The binder covers a surface made of two neighboring patches on a DUF4111 domain-containing protein from Bacillales. One offers a proline, an isoleucine and tyrosine rings for packing, and the other is rich in charged side chains.

Target sequence: MLFGKVIKEVFKPIKNEYYMDSIMADINGAFEEIAENPVYYVLNLSRVLWYVRESVISSKKEAGEWTLHHFPSDYHSLIAQCLAKYRNELEDLNLDETMLFSYTEYMLKEIQCSNSEAASGKDER

Starting design, a 67-residue minibinder: PSEEARRIAREGLDAVIEYYGEPDPVVDLRALYHQLKAEYGDEVAEAAYELMRERYPEHVKEKKDLQ

In silico complex, binder last:
């Protein structure tokens, strides 16, 4: 069941370079905008990180779920609320702006770190 | 745009929708637009933009939405 994503990736219509440029655009300006649009940025940061770390193309819902299982409990409430809001299962968010900025900083750092490792490990030798 | 350019754009968009679904169409549409432009040229990219405006008017209203 986990390999369904791998099968989709084999037949993907969009090459990695174009997809990477597009998903990076969705997190551009996250520090400035996340307080006003937390669901969008919390889940897109997750989506980008999963792609950079594991080459997984995912929905925002799938990426949020991945993050819940892989990140420190400190961010669990933040991610869970954004997922529930995204699914229309939560009426109001109860989010601390300090936690939002902390999450953003953490995720961007992880994305940049993972991106550097991926570039160093490229197979075009 | 020519009928061939519209066919290429339509087939690309249909493939993207089939593969990714519609959970976040702006990311997929932006990526597709730039890929089509790079690989097939401006005529195909323009056909794709027109089709995206038609199918996703709440997300694509002008070309800057695909930057």
């Amino acid at each position: 069941m986990l390999f369904g994503k791998v099968i989709k990736e084999v037949f993907k219509p969009i090459k990695n370079e174009y997809y990477m440029d597009s998903i990076m655009a969705d997190i551009n300006g996250a520090f400035e905008e996340i307080a006003e649009n937390p669901v969008y940025y919390v889940l897109n940061l997750s989506r980008v990180l999963w792609y950079v770390r594991e080459s997984v193309i995912s929905s925002k819902k799938e990426a949020g779920e991945w993050t819940l299982h892989h990140f420190p409990s400190d961010y669990h409430s933040l991610i869970a609320q954004c997922l529930a809001k995204y699914r229309n299962e939560l009426e109001d968010l109860n989010l601390d702006e300090t936690m939002l900025f902390s999450y953003t900083e953490y995720m961007l750092k992880e994305i940049q770190c993972s991106n550097s490792e991926a570039a160093s490990g490229k197979d075009e030798r | 745009p020519s009928e061939e350019a519209r066919r290429i754009a339509r087939e690309g968009l249909d493939a993207v929708i089939e593969y990714y679904g519609e959970p976040d169409p702006v990311v997929d549409l932006r990526a597709l637009y730039h890929q089509l432009k790079a690989e097939y040229g401006d005529e195909v990219a323009e056909a794709a933009y027109e089709l995206m405006r038609e199918r996703y008017p709440e997300h694509v209203k002008e070309k800057k939405d695909l930057q």

The binder's first two helices flank target P13 and I14, with the second also lying along target Y18 and S22. The loop between them faces the charged patch around target D26 and R47. All structures and effects described here come from modelling, and none has been checked by experiment. Each candidate is compared with the template, the best design up to that point, and substitutions always refer to the binder.

P25D+Y56H is predicted to strengthen binding. In the binder's loop, P25 has no steady target contact, whereas D25 forms salt bridges with target R47 and K60. Two positive partners plausibly outweigh the like charge of nearby target D26. Binder D24 also gains a hydrogen bond to target Y86, while position 56 stays out of contact. Both substitutions enter the template.

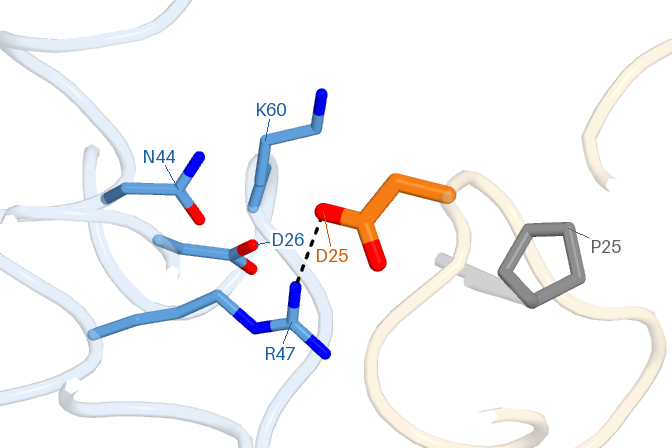
P25D near target D26, R47 and K60, with the old binder laid onto the new pose; in close-ups the old side chain is gray, the new one orange and target residues blue. Dashes in these pictures mark polar contacts in a single prediction; only those that persist from model to model count as bonds in the text.

For E11S+Q35F, the predicted effect is strongly negative, and no reliable pose emerges. Binder E11 has no steady contact, but Q35, in the second helix, hydrogen-bonds to the backbone of target P13 and K15 and rests against K15 and Y18. A rigid phenyl ring lacks those bonds and may fit poorly.

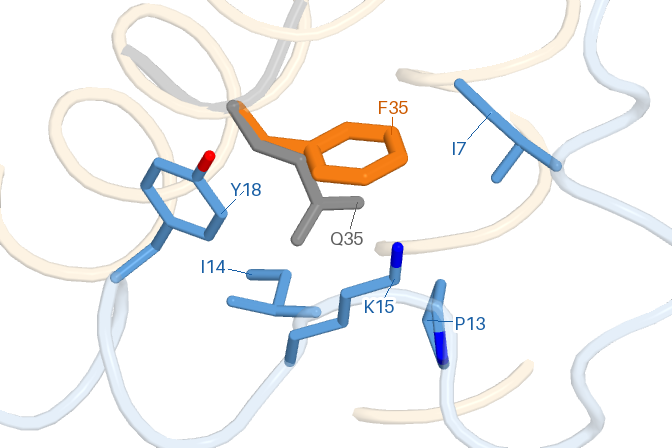
Q35F near target P13, K15 and Y18, with the variant laid onto the earlier pose.

V16A+E39D is predicted to weaken binding greatly, leaving the binder's placement uncertain. Binder V16 packs against target P13 and I14, and E39 forms a salt bridge with target K15. Both replacements are shorter, so either contact could fall out of reach.

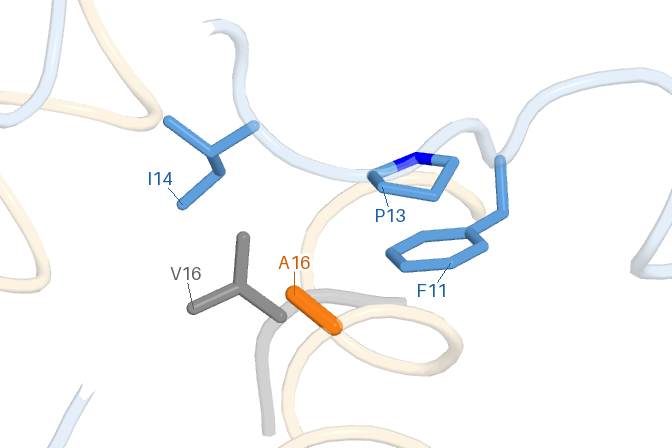
V16A beside target F11, P13 and I14.

Q35W+Y40F has a large negative predicted effect, again without a dependable pose. Binder Y40 has no steady target contact, so suspicion falls on the bulky ring replacing the hydrogen-bonding amide of Q35, though the pair does not isolate it.

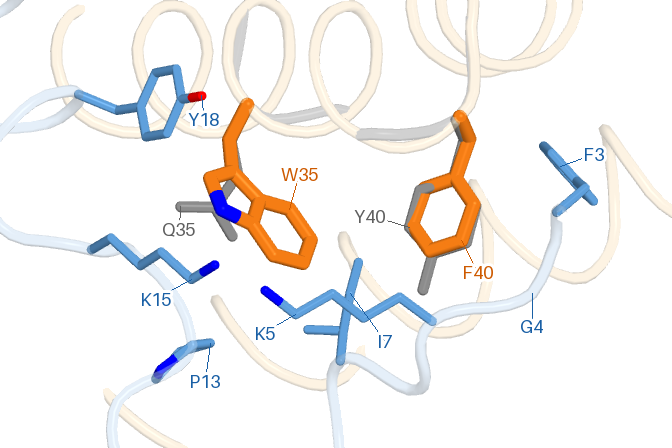
Q35W+Y40F with target P13, K15 and Y18, the variant laid onto the earlier pose.

With D25H+R30F, predicted binding weakens sharply and the model settles on no clear arrangement. Histidine removes the negative charge facing target R47 and K60. Phenylalanine removes binder R30's hydrogen bonds to target S22 and its salt bridge with target D26. Either loss could matter.

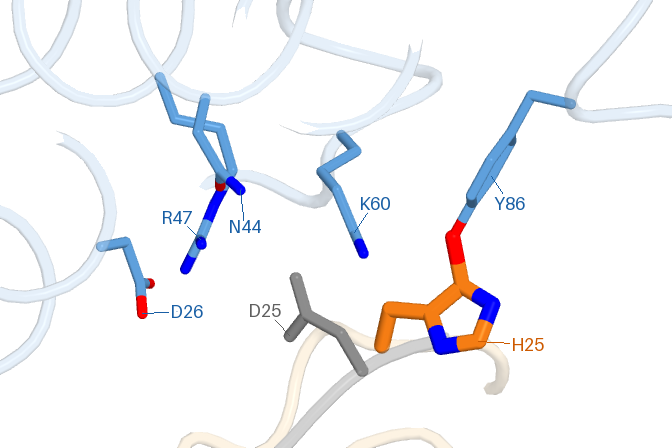
D25H near target D26, R47 and K60.

The predicted effect of E22N+V27A is positive. At the start of the second helix, V27 touches target Y19, S22, I23, D26 and R47, while A27 keeps only the backbone hydrogen bond to S22. Binder A31 shifts its packing from target Y19 to Y18, and binder position 22 has no steady contact either way. The contacts do not readily explain the gain, though a smaller residue at 27 may let the helix seat more comfortably. This pair is carried forward.

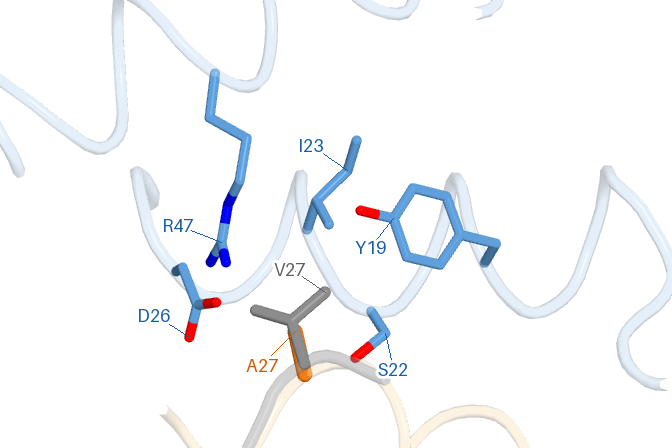
V27A among target Y19, S22, I23, D26 and R47.

D28L+H34N is predicted to strengthen binding greatly. Binder D28 only grazes target I14 and Y19, whereas L28 packs against Y19. Binder A31 trades target I14 for Y19, and L32 takes up I14. Replacing a carboxylate beside these largely nonpolar side chains is a plausible benefit, although N34, which brushes target Y18 just as H34 does, may contribute. The template takes both.

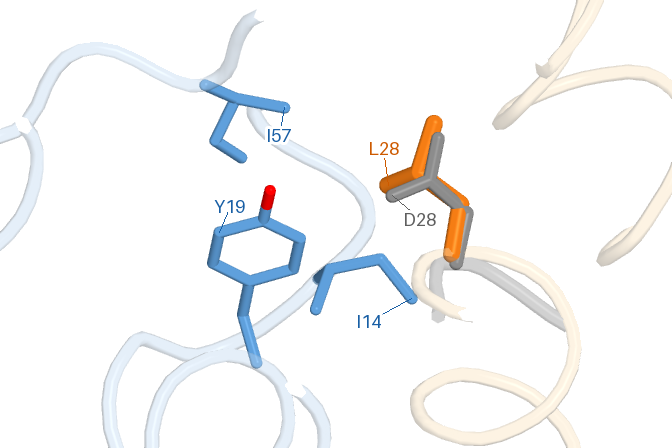
D28L with target I14, Y19 and I57.

D25L+A31P carries a strongly negative predicted effect. Binder L25 gives up both salt bridges and finds no steady partner. P31 still touches target Y18 and Y19 and adds S22, but proline within a helix tends to distort it. Two hydrogen bonds also disappear, from binder A27 to target S22 and from binder D24 to the target K60 backbone.

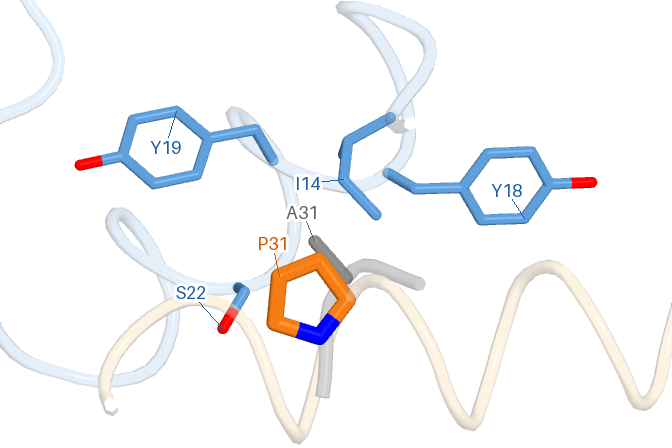
A31P near target Y18, Y19 and S22.

Predicted binding is much weaker with L28R+R30H, which yields no trustworthy pose. Arginine puts a charge where leucine meets target Y19, and histidine, shorter and mostly neutral, is unlikely to reproduce binder R30's links to target S22 and D26.

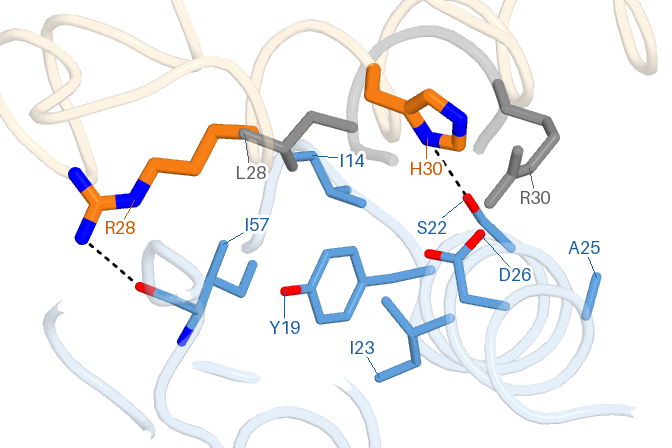
L28R+R30H with target Y19, S22 and D26.

Y19E, in the binder's first helix, is predicted to strengthen binding. The tyrosine lies against target K12 and P13, and the glutamate keeps only P13. Binder Y20 loses target I14, while D24 gains a hydrogen bond to the target K61 backbone. The gain belongs to this single substitution, but its cause is unclear. An acid may suit the lysine-rich surroundings, although no salt bridge appears. E19 joins the template.

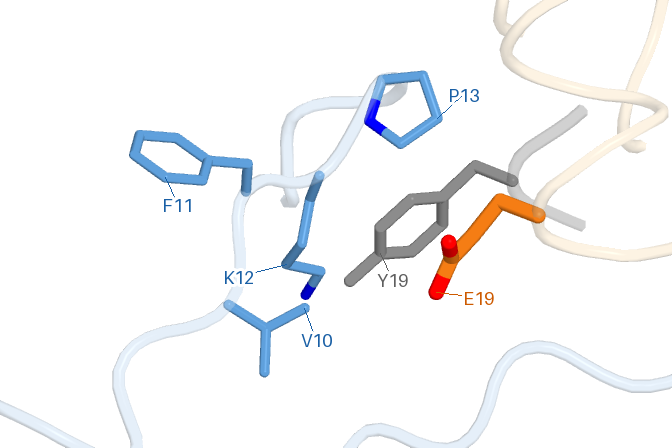
Y19E beside target K12 and P13.

For Y20D+A27L, the model predicts a severe weakening of binding. Binder D20 keeps the tyrosine's contact with target I57 but loses P13, and L27 adds packing on target D26. Binder D24 gains a salt bridge with target R47 while losing its K61 hydrogen bond and Y86 packing. The missing ring, crowding at 27, or both may be responsible.

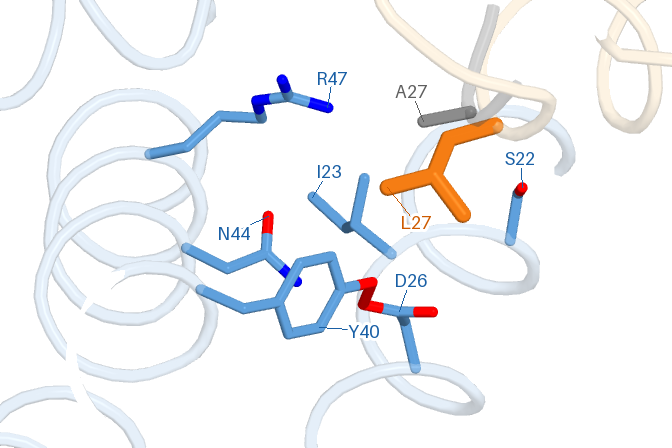
A27L near target S22, D26 and R47.

A27K+Q35L is strongly negative in its predicted effect, and the pose becomes unreliable. Lysine brings a long, positive side chain close to target R47, while branched leucine cannot make glutamine's hydrogen bonds to the target backbone.

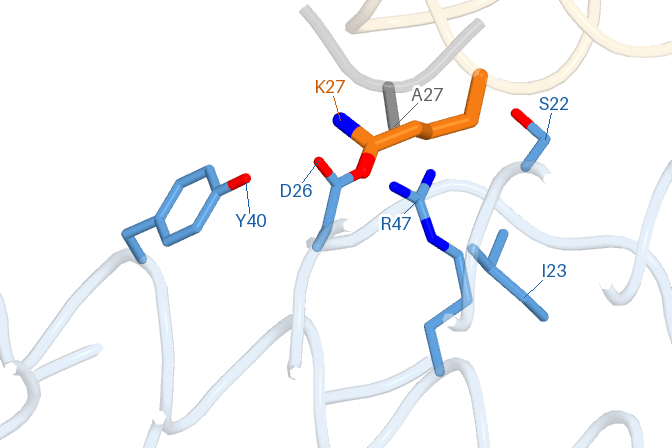
A27K near target S22, D26 and R47.

E19A+A31E is also predicted to weaken binding greatly, with no convincing placement. Alanine shortens the side chain touching target P13. Probably more disruptive, glutamate adds bulk and charge where binder A31 sits against target Y18 and Y19.

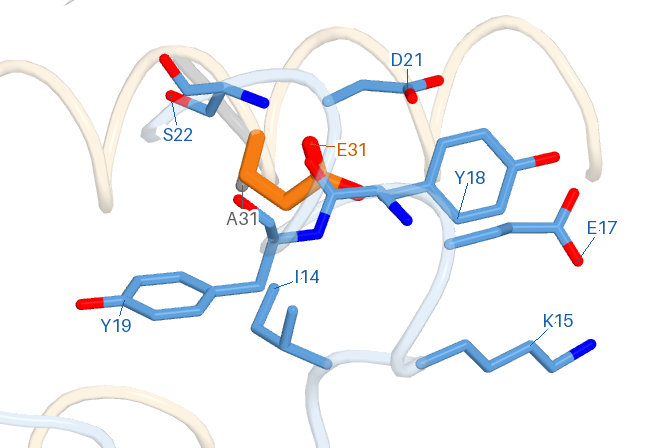
A31E near target Y18 and Y19, with the variant laid onto the earlier pose.

A27S+L28K leaves predicted binding about the same, so the template stays. Binder S27 adds hydrogen bonds to target D26 and R47. K28 leaves target Y19 for I14, I57 and S58, hydrogen-bonding to the S58 backbone but approaching the like charge of R47. Binder A31 and L32 lose contacts with target Y19 and I14, respectively, so gains and losses may cancel.

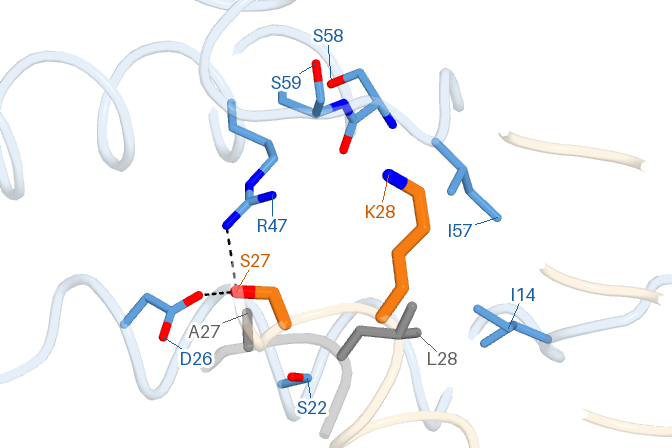
A27S+L28K with target I14, D26, R47, I57 and S58.

The predicted effect of R30K+Q35M is roughly neutral, and neither is kept. Binder K30 only skims target S22 and A25, giving up arginine's polar links. M35 loses the backbone hydrogen bonds but packs against target I14, K15 and Y18, and binder E39 gains a hydrogen bond to Y18. The polar bonds at 30 and 35 thus seem replaceable, perhaps because flexible methionine compensates through packing.

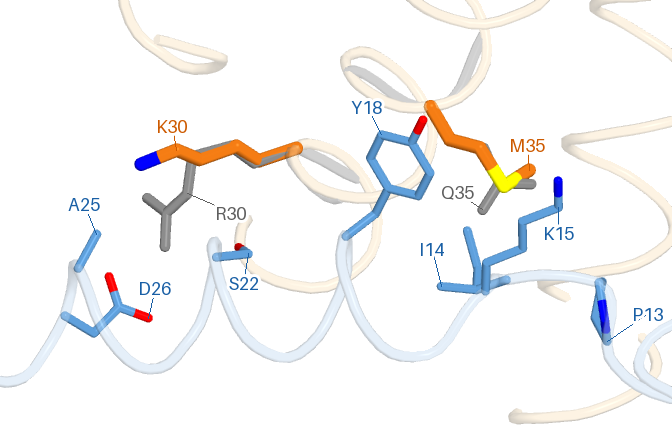
R30K+Q35M with target I14, K15, Y18, S22 and D26.

D24F+A27P is predicted to weaken binding. Binder D24 packs against target S59, K60 and Y86 and hydrogen-bonds to Y86 and the backbone of K60 and K61. F24 holds none of these contacts, and neighboring D25 loses its salt bridge to K60. New packing by P27 on target I23 and R47 apparently fails to compensate.

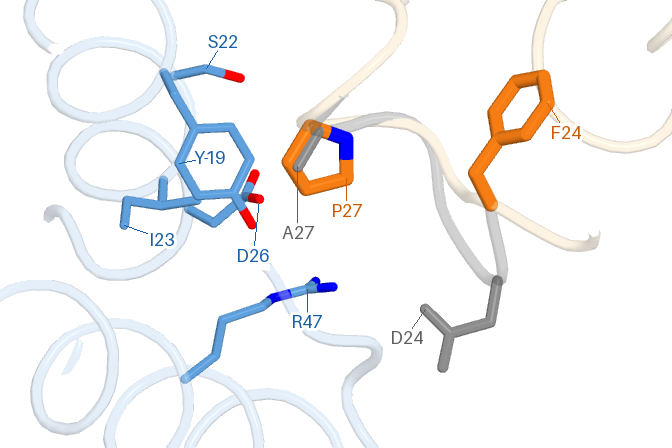
D24F+A27P with target S22, I23 and R47, the old binder laid onto the new pose.

D24W+A27W has a large negative predicted effect. Binder W27 touches target Y19, I23, N44, R47 and V48 and hydrogen-bonds to D26, yet W24 retains only S59, and binder D25 again loses target K60. A broad new contact is no guarantee of improvement when a polar network is lost alongside it.

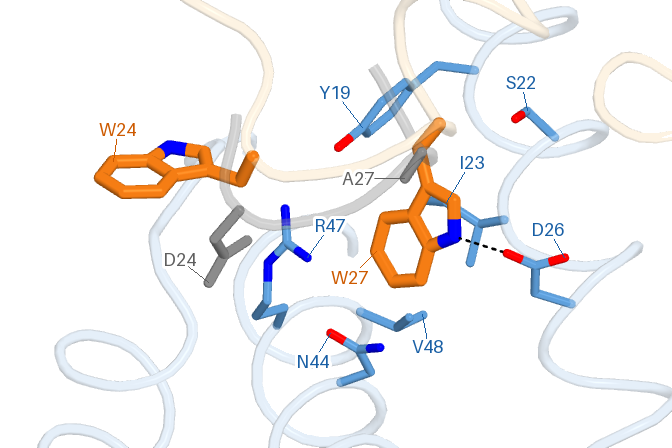
D24W+A27W with target Y19, I23, D26, N44, R47 and V48.

With A27S+R30D, predicted binding weakens substantially. Binder S27 makes the same bonds as in the earlier neutral pair, which points toward D30. That residue keeps a hydrogen bond to target S22 but replaces the salt bridge to D26 with a potentially repulsive charge. Binder V16 also loses target P13, and D24 loses part of its hold on K61 and Y86.

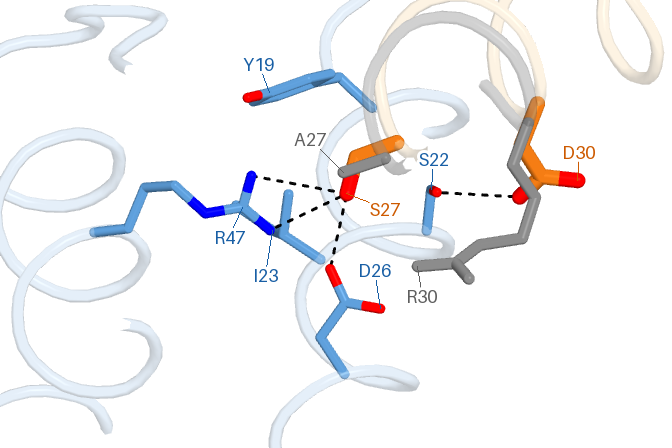
A27S+R30D near target S22, D26 and R47.

Q35A is predicted to weaken binding greatly. Alanine retains only target Y18, losing the packing on K15 and both backbone hydrogen bonds. The pose shifts, and binder V16, E19 and Y20 all lose target P13. Since methionine is tolerated alongside R30K, the likely requirement is a long, unbranched side chain that holds this part of the interface in register.

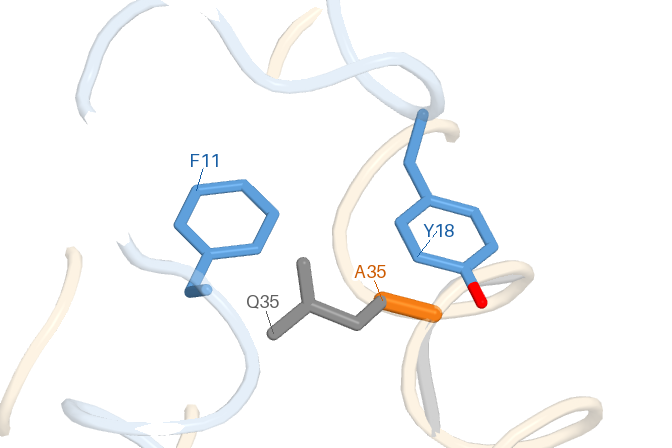
Q35A with target F11 and Y18, the old binder laid onto the new pose.

The best design overall is the template carrying Y19E+E22N+P25D+V27A+D28L+H34N+Y56H. It is predicted to bind far more strongly than the starting design, and its modelled interface is confident.

Final design: PSEEARRIAREGLDAVIEEYGNPDDVALLRALYNQLKAEYGDEVAEAAYELMRERHPEHVKEKKDLQ

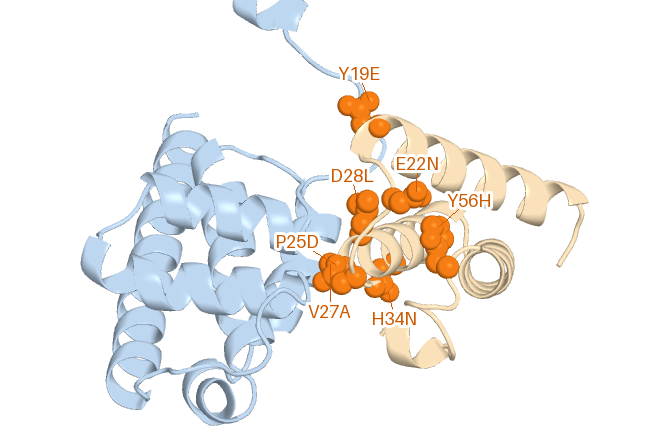
The final complex, with the target pale blue, the binder pale orange and side chains that differ from the start as orange spheres.

Against this target, the predictions favor an acidic binder loop, with D24 hydrogen-bonding around target K60, K61 and Y86, and D25 pairing with target R47 and K60. In the second helix they favor small residues at 27 and 31, leucine at 28 against target Y19, and a positive side chain at 30 near target S22 and D26. Position 35 calls for glutamine, or possibly methionine, along target K15 and Y18, with E39 nearby to pair with K15. In the first helix, V16 and Y20 cover target P13, and glutamate is preferred to tyrosine at 19.

The predictions disfavor alanine at 35 most directly. On the less certain evidence of paired substitutions, they also argue against rings or leucine at 35, bulk at 27, proline or glutamate at 31, aspartate at 30, and loss of either acid at 24 or 25.